# Reshaping a nanobody against a cupin domain

The surface this nanobody covers is built mostly from beta strands, with a short helix and loop residues alongside. It offers exposed backbone for hydrogen bonding, aromatic rings to pack against, and charges of both signs. It belongs to an (S)-ureidoglycine aminohydrolase cupin domain-containing protein from Alphaproteobacteria.

Target sequence: MSKLKFFRPSTAGIPESAAPAPDRVLEGNPQFSTWPLSEIGGVYTGIWGATPGSHRVERDGSLLEQFYLLEGEMELIEDGLPAQRFTAGDLVVIEPNFRGIWKTITPVKKVYFTKSL

Starting nanobody: AVQLQASGGGFVQPGGSLRLSCAASGFTFSTSTMGWFRQAPGKEREFVSYIIILEDFVYYADSVKGRFTISRDNSKNTVYLQMNSLRAEDTATYYCAKTDSRFRLLLEENYDYWGQGTQVTVSS

Here is the predicted structure of the unmutated complex.
């Protein structure tokens, strides 16, 4: 099995689908897509996309995420803090114990890297 | 040792509801993916639903979407399947299963541990 994993948009396969659990949805009916690359030793990386809508993000102490937006516009609204708007080209870190809202304004795609601590 | 115990099955009339539970032990619940599969007599086991617990992301087979809801309670290490508007074709043994993977979650071979199952019978 090859140790080289890659994503090439022109030849990417059909993504794996998901959605936020219903009690996490705040607005709309967001749908998620994942193009996986690697999952080794608690490290997960790939491409993730979402259609417009809002959902709660409630991270415990086990997940660190870094992502780079490839497409679209979204906000992260940490509880008790002003919203932060991001667009393509932005690099974002969501540290463990983050509690807030992911609001997808236009369809998004991100390159993500997560580590289970 | 990993243990998954499915319960909550029974007999119900068409249009009725049941809630299945899958109590888990022997592993870190919050970082796992849990799935529900079912097998009717004479048929292959088929995917019903999964939940990626840490992210609270869910997915459903087309045949149950809109009628079934998967959820979890991290304090009890338990996953639920709320089944509404039940039909005769939902009659099956329902199994819960666990994997640490985030990918290819519709495929039963990617789940490492399986519960014994609970019977759901929908009949008039």
């Amino acid at each position: 099995m090859s140790k080289l994993k890659f994503f090439r948009p022109s030849t990417a396969g059909i993504p794996e689908s998901a959605a936020p659990a219903p009690d996490r949805v705040l607005e709309g009916n967001p749908q998620f897509s994942t193009w996986p690359l690697s999952e080794i030793g608690g490290v997960y990386t790939g491409i993730w996309g979402a259609t417009p809508g809002s959902h709660r993000v409630e991270r415990d102490g086990s997940l660190l995420e870094q992502f780079y937006l490839l497409e679209g516009e979204m906000e992260l609204i940490e509880d008790g803090l002003p919203a932060q708007r991001f667009t393509a080209g932005d690099l974002v870190v969501i540290e463990p114990n983050f509690r807030g809202i992911w609001k997808t304004i236009t369809p998004v795609k991100k390159v993500y890297f997560t580590k289970s601590l | 040792a990993v243990q998954l115990q499915a319960s909550g099955g029974g007999f119900v009339q068409p249009g009725g509801s049941l809630r299945l539970s899958c109590a888990a032990s022997g592993f870190t619940f919050s970082t796992s993916t849990m799935g529900w599969f079912r097998q009717a007599p004479g048929k292959e086991r088929e995917f019903v639903s999964y939940i990626i617990i840490l992210e609270d992301f869910v997915y459903y087979a087309d045949s149950v979407k809109g009628r079934f809801t998967i959820s979890r309670d991290n304090s009890k290490n338990t996953v639920y399947l709320q089944m509404n508007s039940l039909r005769a074709e939902d009659t099956a043994t329902y199994y819960c299963a666990k994997t640490d993977s985030r990918f290819r979650l519709l495929l039963e071979e990617n789940y490492d541990y399986w519960g014994q199952g609970t019977q759901v019978t929908v009949s008039s």

Numbering runs sequentially along each chain and follows no antibody scheme. The binder engages mainly through CDR2 and CDR3, and each step makes replacements in the running best and is judged against it. However reasonable they look, all structures and binding effects here are computed, not measured.

## Step 1: Val58Ala

In CDR2, binder Val58 pairs its backbone with that of target Ala19 and rests against target Ala21. Trimming it to alanine is predicted to be very harmful, and no reliable bound arrangement emerges. Alanine could make the same backbone bond, so the loss probably reflects valine's packing and its preference for an extended strand.

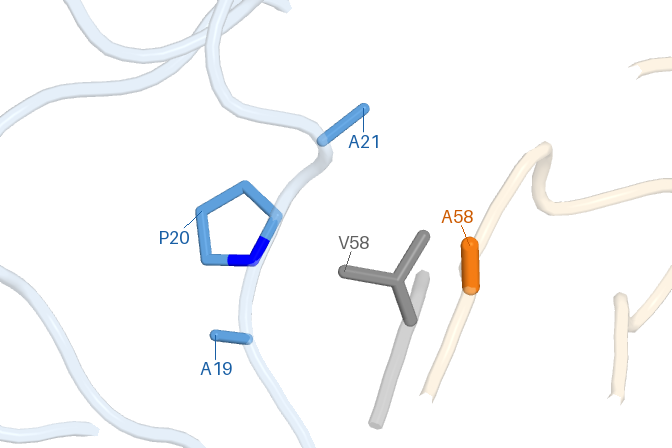
Val58Ala near target Ala19 and Ala21, with the old side chain gray, the new one orange and target residues blue. In every panel, a dashed line is a polar contact in that particular model; only those that persist from model to model count as bonds in the text.

## Step 2: Thr31Tyr/Arg102Phe

Binder Thr31 in CDR1 grazes target Ser62, while Arg102 in CDR3 makes a backbone hydrogen bond with target Glu39 and leans on target Tyr44. Together, these aromatic replacements are predicted to be very harmful. The binder can no longer be placed with confidence. Either rigid ring may fit poorly, but their effects cannot be separated.

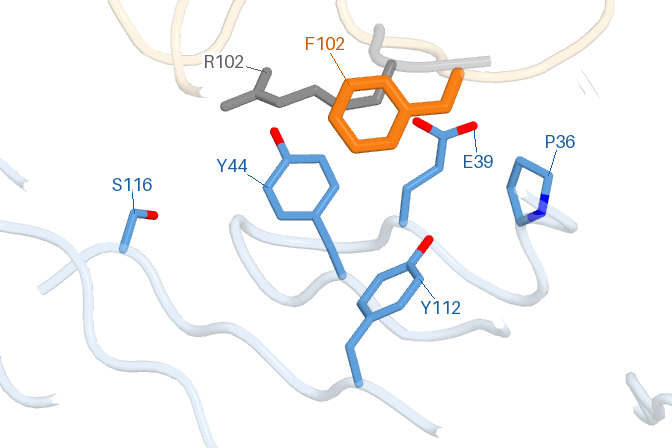
Arg102Phe beside target Glu39 and Tyr44.

## Step 3: Phe57Tyr/Tyr59His

In the binder's CDR2, Phe57 lies against target Phe32 and Trp48, and Tyr59 against target Ser17 and Ala18. The pair of replacements is predicted to be helpful, and both enter the running best.

Tyr57 still meets Phe32, while His59 touches Ser17 and hydrogen bonds to its backbone. That bond may secure the target strand, although neither replacement is tested alone.

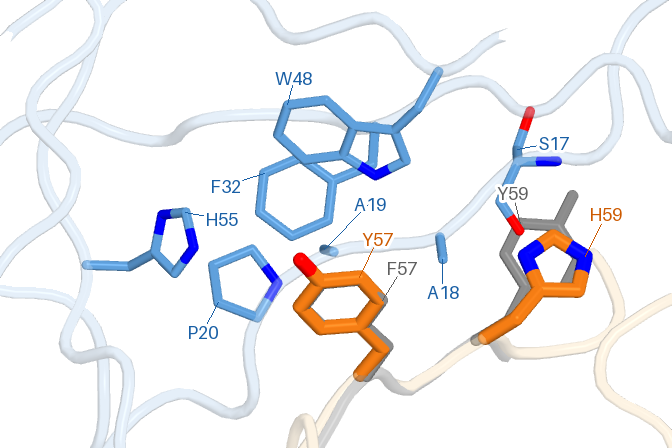
Phe57Tyr/Tyr59His with target Ser17, Ala18, Phe32 and Trp48.

## Step 4: Ser101Arg

Binder Ser101 in CDR3 hydrogen bonds to target Glu39. Arginine here is predicted to be helpful and is carried forward. It lies along Glu39 and forms a salt bridge with it, so the gain likely comes from adding charge attraction and packing where serine offers only a hydroxyl.

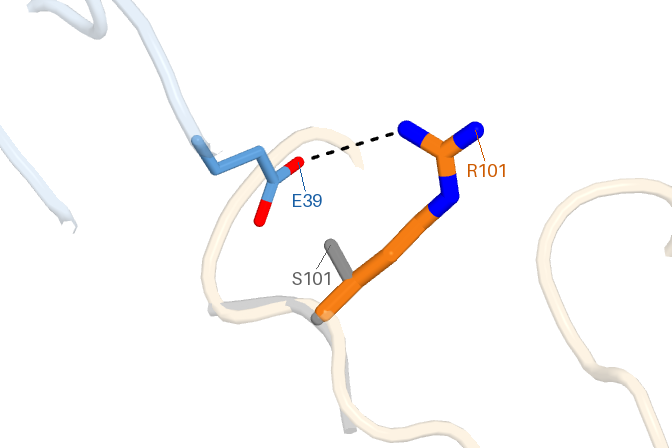
Ser101Arg next to target Glu39.

## Step 5: Val58Leu/His59Glu

Binder Val58 contacts target Ala19 and Ala21, and His59 bonds to the backbone of target Ser17. This combination is predicted to be harmful and is dropped.

Leu58 keeps valine's contacts, whereas Glu59 touches target Ser17 and Ala18 without the hydrogen bond. Losing that bond may matter, but so may leucine's weaker preference for strands.

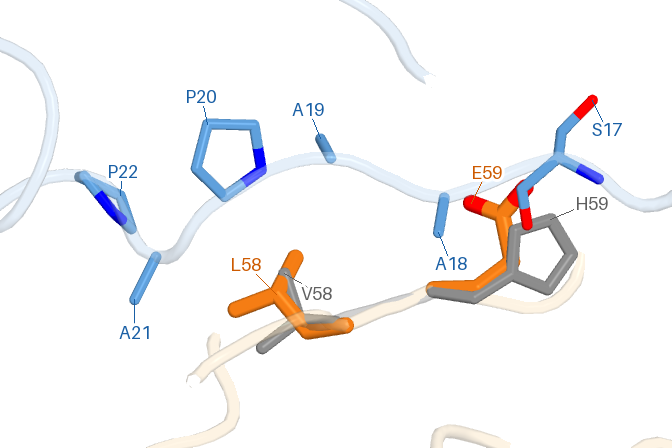
Val58Leu/His59Glu along target Ser17 through Pro22.

## Step 6: Glu55Gln

Binder Glu55 in CDR2 forms a salt bridge with target Arg59. Removing its charge is predicted to be harmless but brings no gain, so the running best stands.

Gln55 only brushes target Leu63. A hydrogen bond from binder Ser30 to target Asp60 also disappears, as does a close approach between the negative charges of binder Asp56 and target Asp23. The relief may offset the losses.

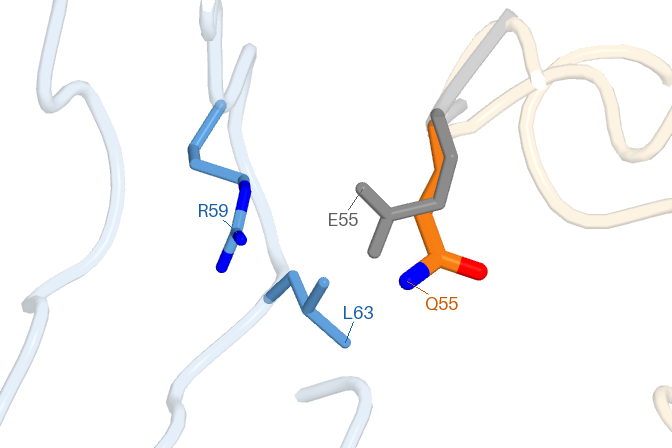
Glu55Gln with target Arg59 and Leu63.

## Step 7: Phe103Ser

In CDR3, binder Phe103 spreads across target Thr34, Pro36, Glu39, Thr45 and Tyr112. The much smaller serine is predicted to be harmless, though it is not adopted.

Ser103 keeps the Pro36 contact and makes backbone and side-chain hydrogen bonds with Glu39. Elsewhere, binder Leu54 gains contact with target Arg59, and binder Arg101 stops packing against Glu39. The new polar bonds plausibly compensate for the missing ring.

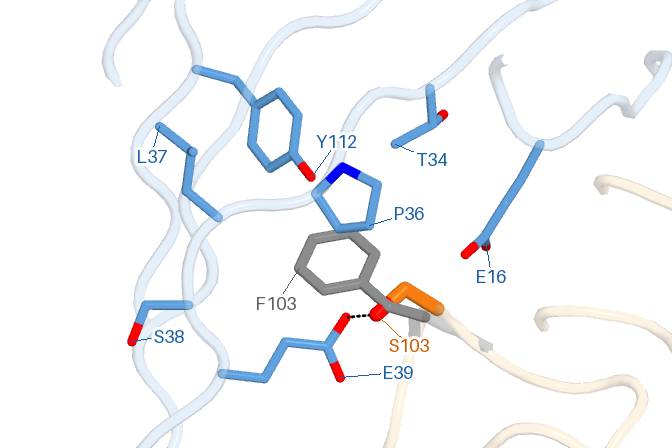
Phe103Ser among target Thr34, Pro36, Glu39 and Tyr112.

## Step 8: Glu55Asp

This replacement shortens binder Glu55, the partner of target Arg59, while keeping its charge. The predicted effect is neutral, and glutamate stays. Asp55 makes only glancing contact with target Arg24 and Arg59. Since glutamine also gives up the salt bridge at no net cost, that bridge probably contributes little.

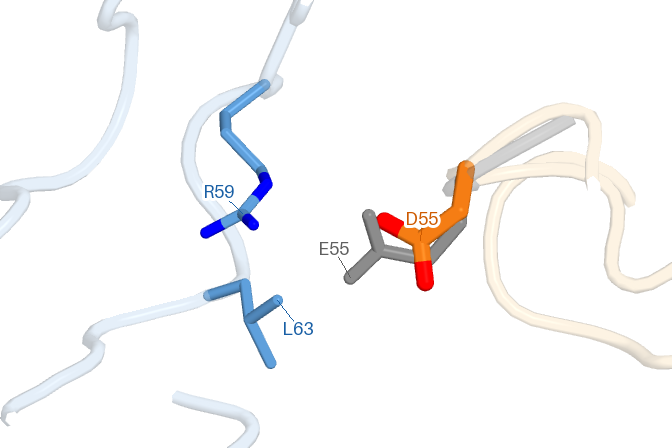
Glu55Asp near target Arg59 and Leu63.

## Step 9: Tyr57Leu

In the current model of the running best, binder Tyr57 sits against both target Phe32 and Trp48. Leucine is predicted to be very harmful. It reaches Phe32 alone, which suggests that this aromatic patch needs the broad face of a ring as well as hydrophobicity.

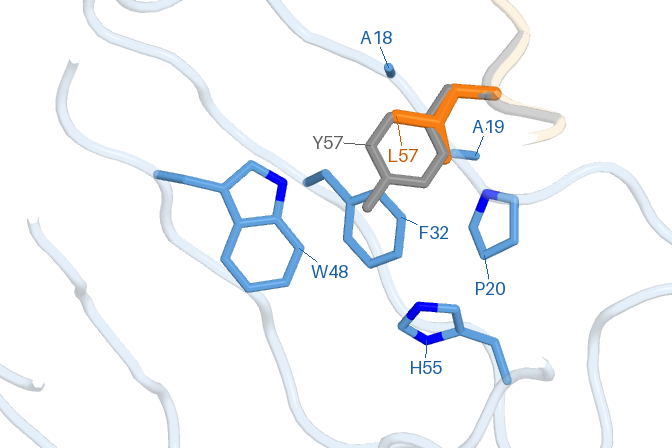
Tyr57Leu beside target Phe32 and Trp48.

## Step 10: Arg102Pro/Phe103Val

Binder Arg102 engages target Glu39 and Tyr44, while Phe103 covers the patch around target Pro36. Replacing both is predicted to be very harmful, leaving no trustworthy model of the complex. Proline restricts the backbone and lacks an amide hydrogen, so it may disrupt bonding to Glu39, though valine could contribute too.

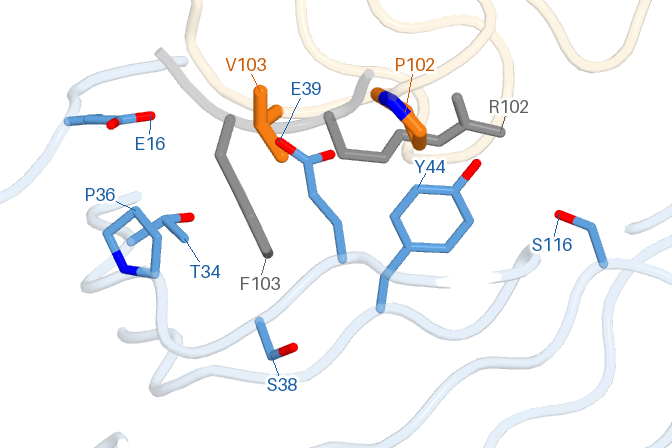
Arg102Pro/Phe103Val overlaid on the running best's pose, near target Pro36, Glu39 and Tyr44.

## Step 11: Arg102Asn

Here binder Arg102, with its backbone bond to target Glu39 and its packing against target Tyr44, changes alone. The result is predicted to be very harmful.

Asn102 still touches Tyr44, but the bond is gone, and binder Phe103 loses target Thr34, Thr45 and Tyr112. Arginine seems to position this stretch of CDR3, showing how a side chain can matter through its neighbors.

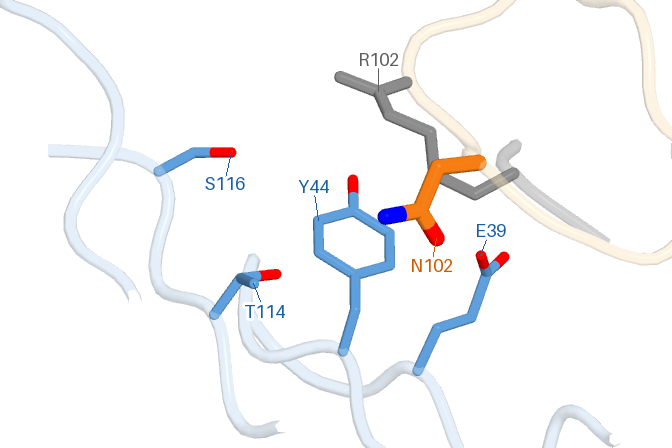
Arg102Asn with target Glu39 and Tyr44.

## Step 12: Asp56Gly

Binder Asp56 in CDR2 pairs backbones with target Ala21 and touches both Ala21 and Arg24. It forms a salt bridge with that arginine but also lies near the like charge of target Asp23. Glycine is predicted to be helpful and joins the running best.

The Ala21 bond survives. Binder Leu54 and Glu55 gain backbone hydrogen bonds to Arg24, and Leu54 meets target Arg59. Less repulsion and more backbone freedom probably let the loop settle against the helix.

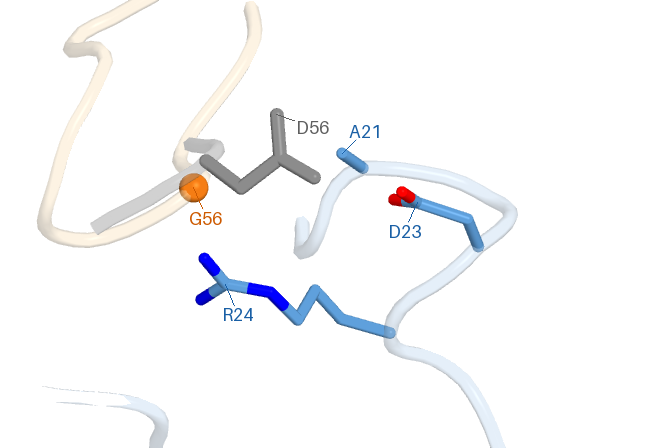
Asp56Gly near target Ala21, Asp23 and Arg24.

## Step 13: His59Tyr/Arg102Gly

Binder His59 bonds to target Ser17, and Arg102 contacts target Glu39 and Tyr44. Restoring tyrosine while introducing glycine is predicted to be very harmful. No dependable placement results, so contacts cannot explain it. Step 11 makes the loss of arginine the likelier cause, especially as the starting design accommodates Tyr59.

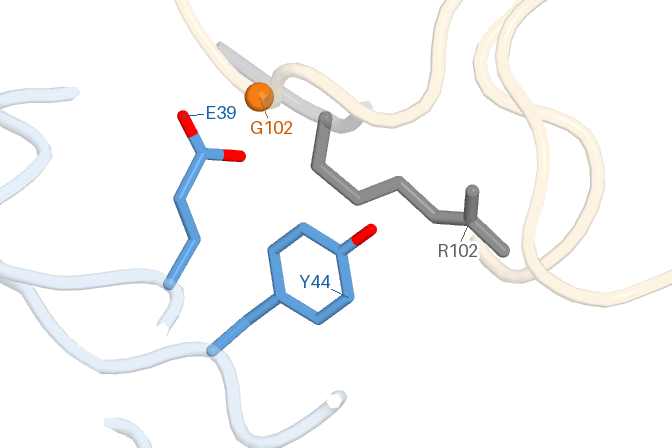
Arg102Gly beside target Glu39 and Tyr44.

## Step 14: Tyr57Trp

Binder Tyr57, against target Phe32 and Trp48, receives a larger ring system. This is predicted to be harmful, so tyrosine remains.

Trp57 keeps both partners, and binder Glu55 regains its salt bridge with target Arg59. However, binder Leu54 loses its bond to target Arg24, Arg101 its salt bridge with target Glu39, and Phe103 its contact with target Ser38. The extra bulk may shift the whole binder.

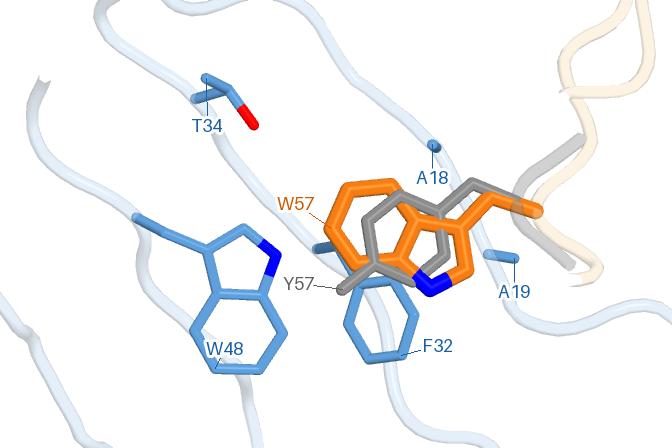
Tyr57Trp with target Phe32 and Trp48.

## Step 15: Ser30Lys/Phe103Leu

Binder Ser30 in CDR1 hydrogen bonds to target Asp60, and Phe103 covers target Thr34, Pro36, Ser38, Glu39, Thr45 and Tyr112. In combination, the replacements are predicted to be very harmful.

Lys30 scarcely reaches Asp60 despite their opposite charges, and Leu103 retains only Pro36 and Glu39. Leucine may shed packing without supplying serine's compensating bonds, but either replacement could be responsible.

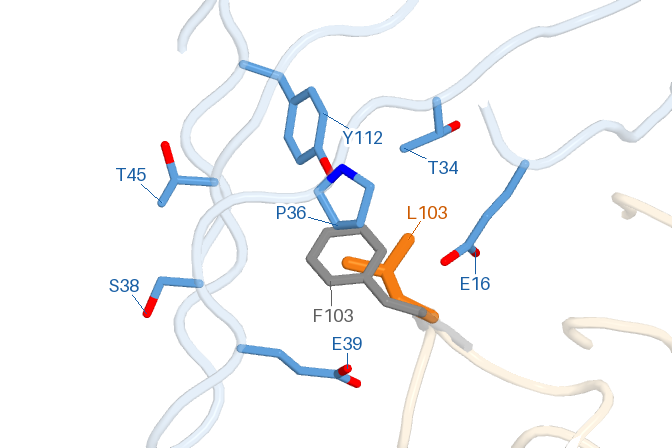
Phe103Leu among target Thr34, Pro36, Glu39 and Tyr112.

## The resulting design

The overall best carries Asp56Gly/Phe57Tyr/Tyr59His/Ser101Arg and is predicted to be far better than the starting nanobody.

Final sequence: AVQLQASGGGFVQPGGSLRLSCAASGFTFSTSTMGWFRQAPGKEREFVSYIIILEGYVHYADSVKGRFTISRDNSKNTVYLQMNSLRAEDTATYYCAKTDRRFRLLLEENYDYWGQGTQVTVSS

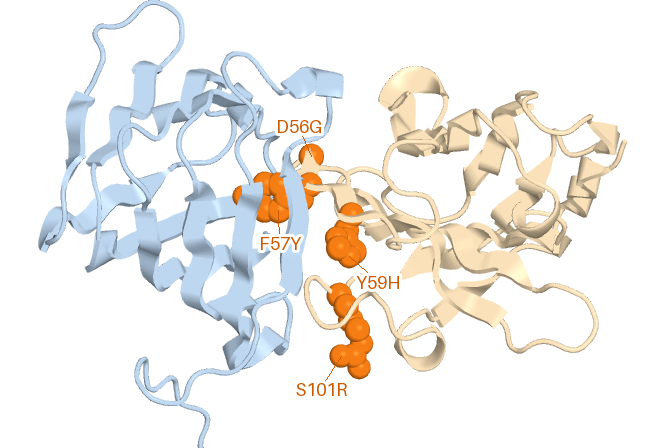
The whole final complex, with the target pale blue, the binder pale orange and side chains that differ from the start as orange spheres.

## What this target wants from a binder

The predictions favor a CDR2 that pairs its backbone with target Ala19 and Ala21. They prefer flexible glycine at binder position 56, valine at 58, and a single aromatic ring at 57 against target Phe32 and Trp48. Histidine at 59, favored together with Tyr57, adds a bond to target Ser17.

In CDR3, they favor arginine at 101 to pair with target Glu39, and arginine at 102 against target Tyr44. Binder position 103 accepts either phenylalanine's broad packing or serine's hydrogen bonds, while position 55 tolerates losing its salt bridge.

The replacements to avoid, on these predictions, are alanine at 58, leucine or tryptophan at 57, and asparagine at 102. Every other variant lacking Arg102 also fares badly, although each carries a second replacement.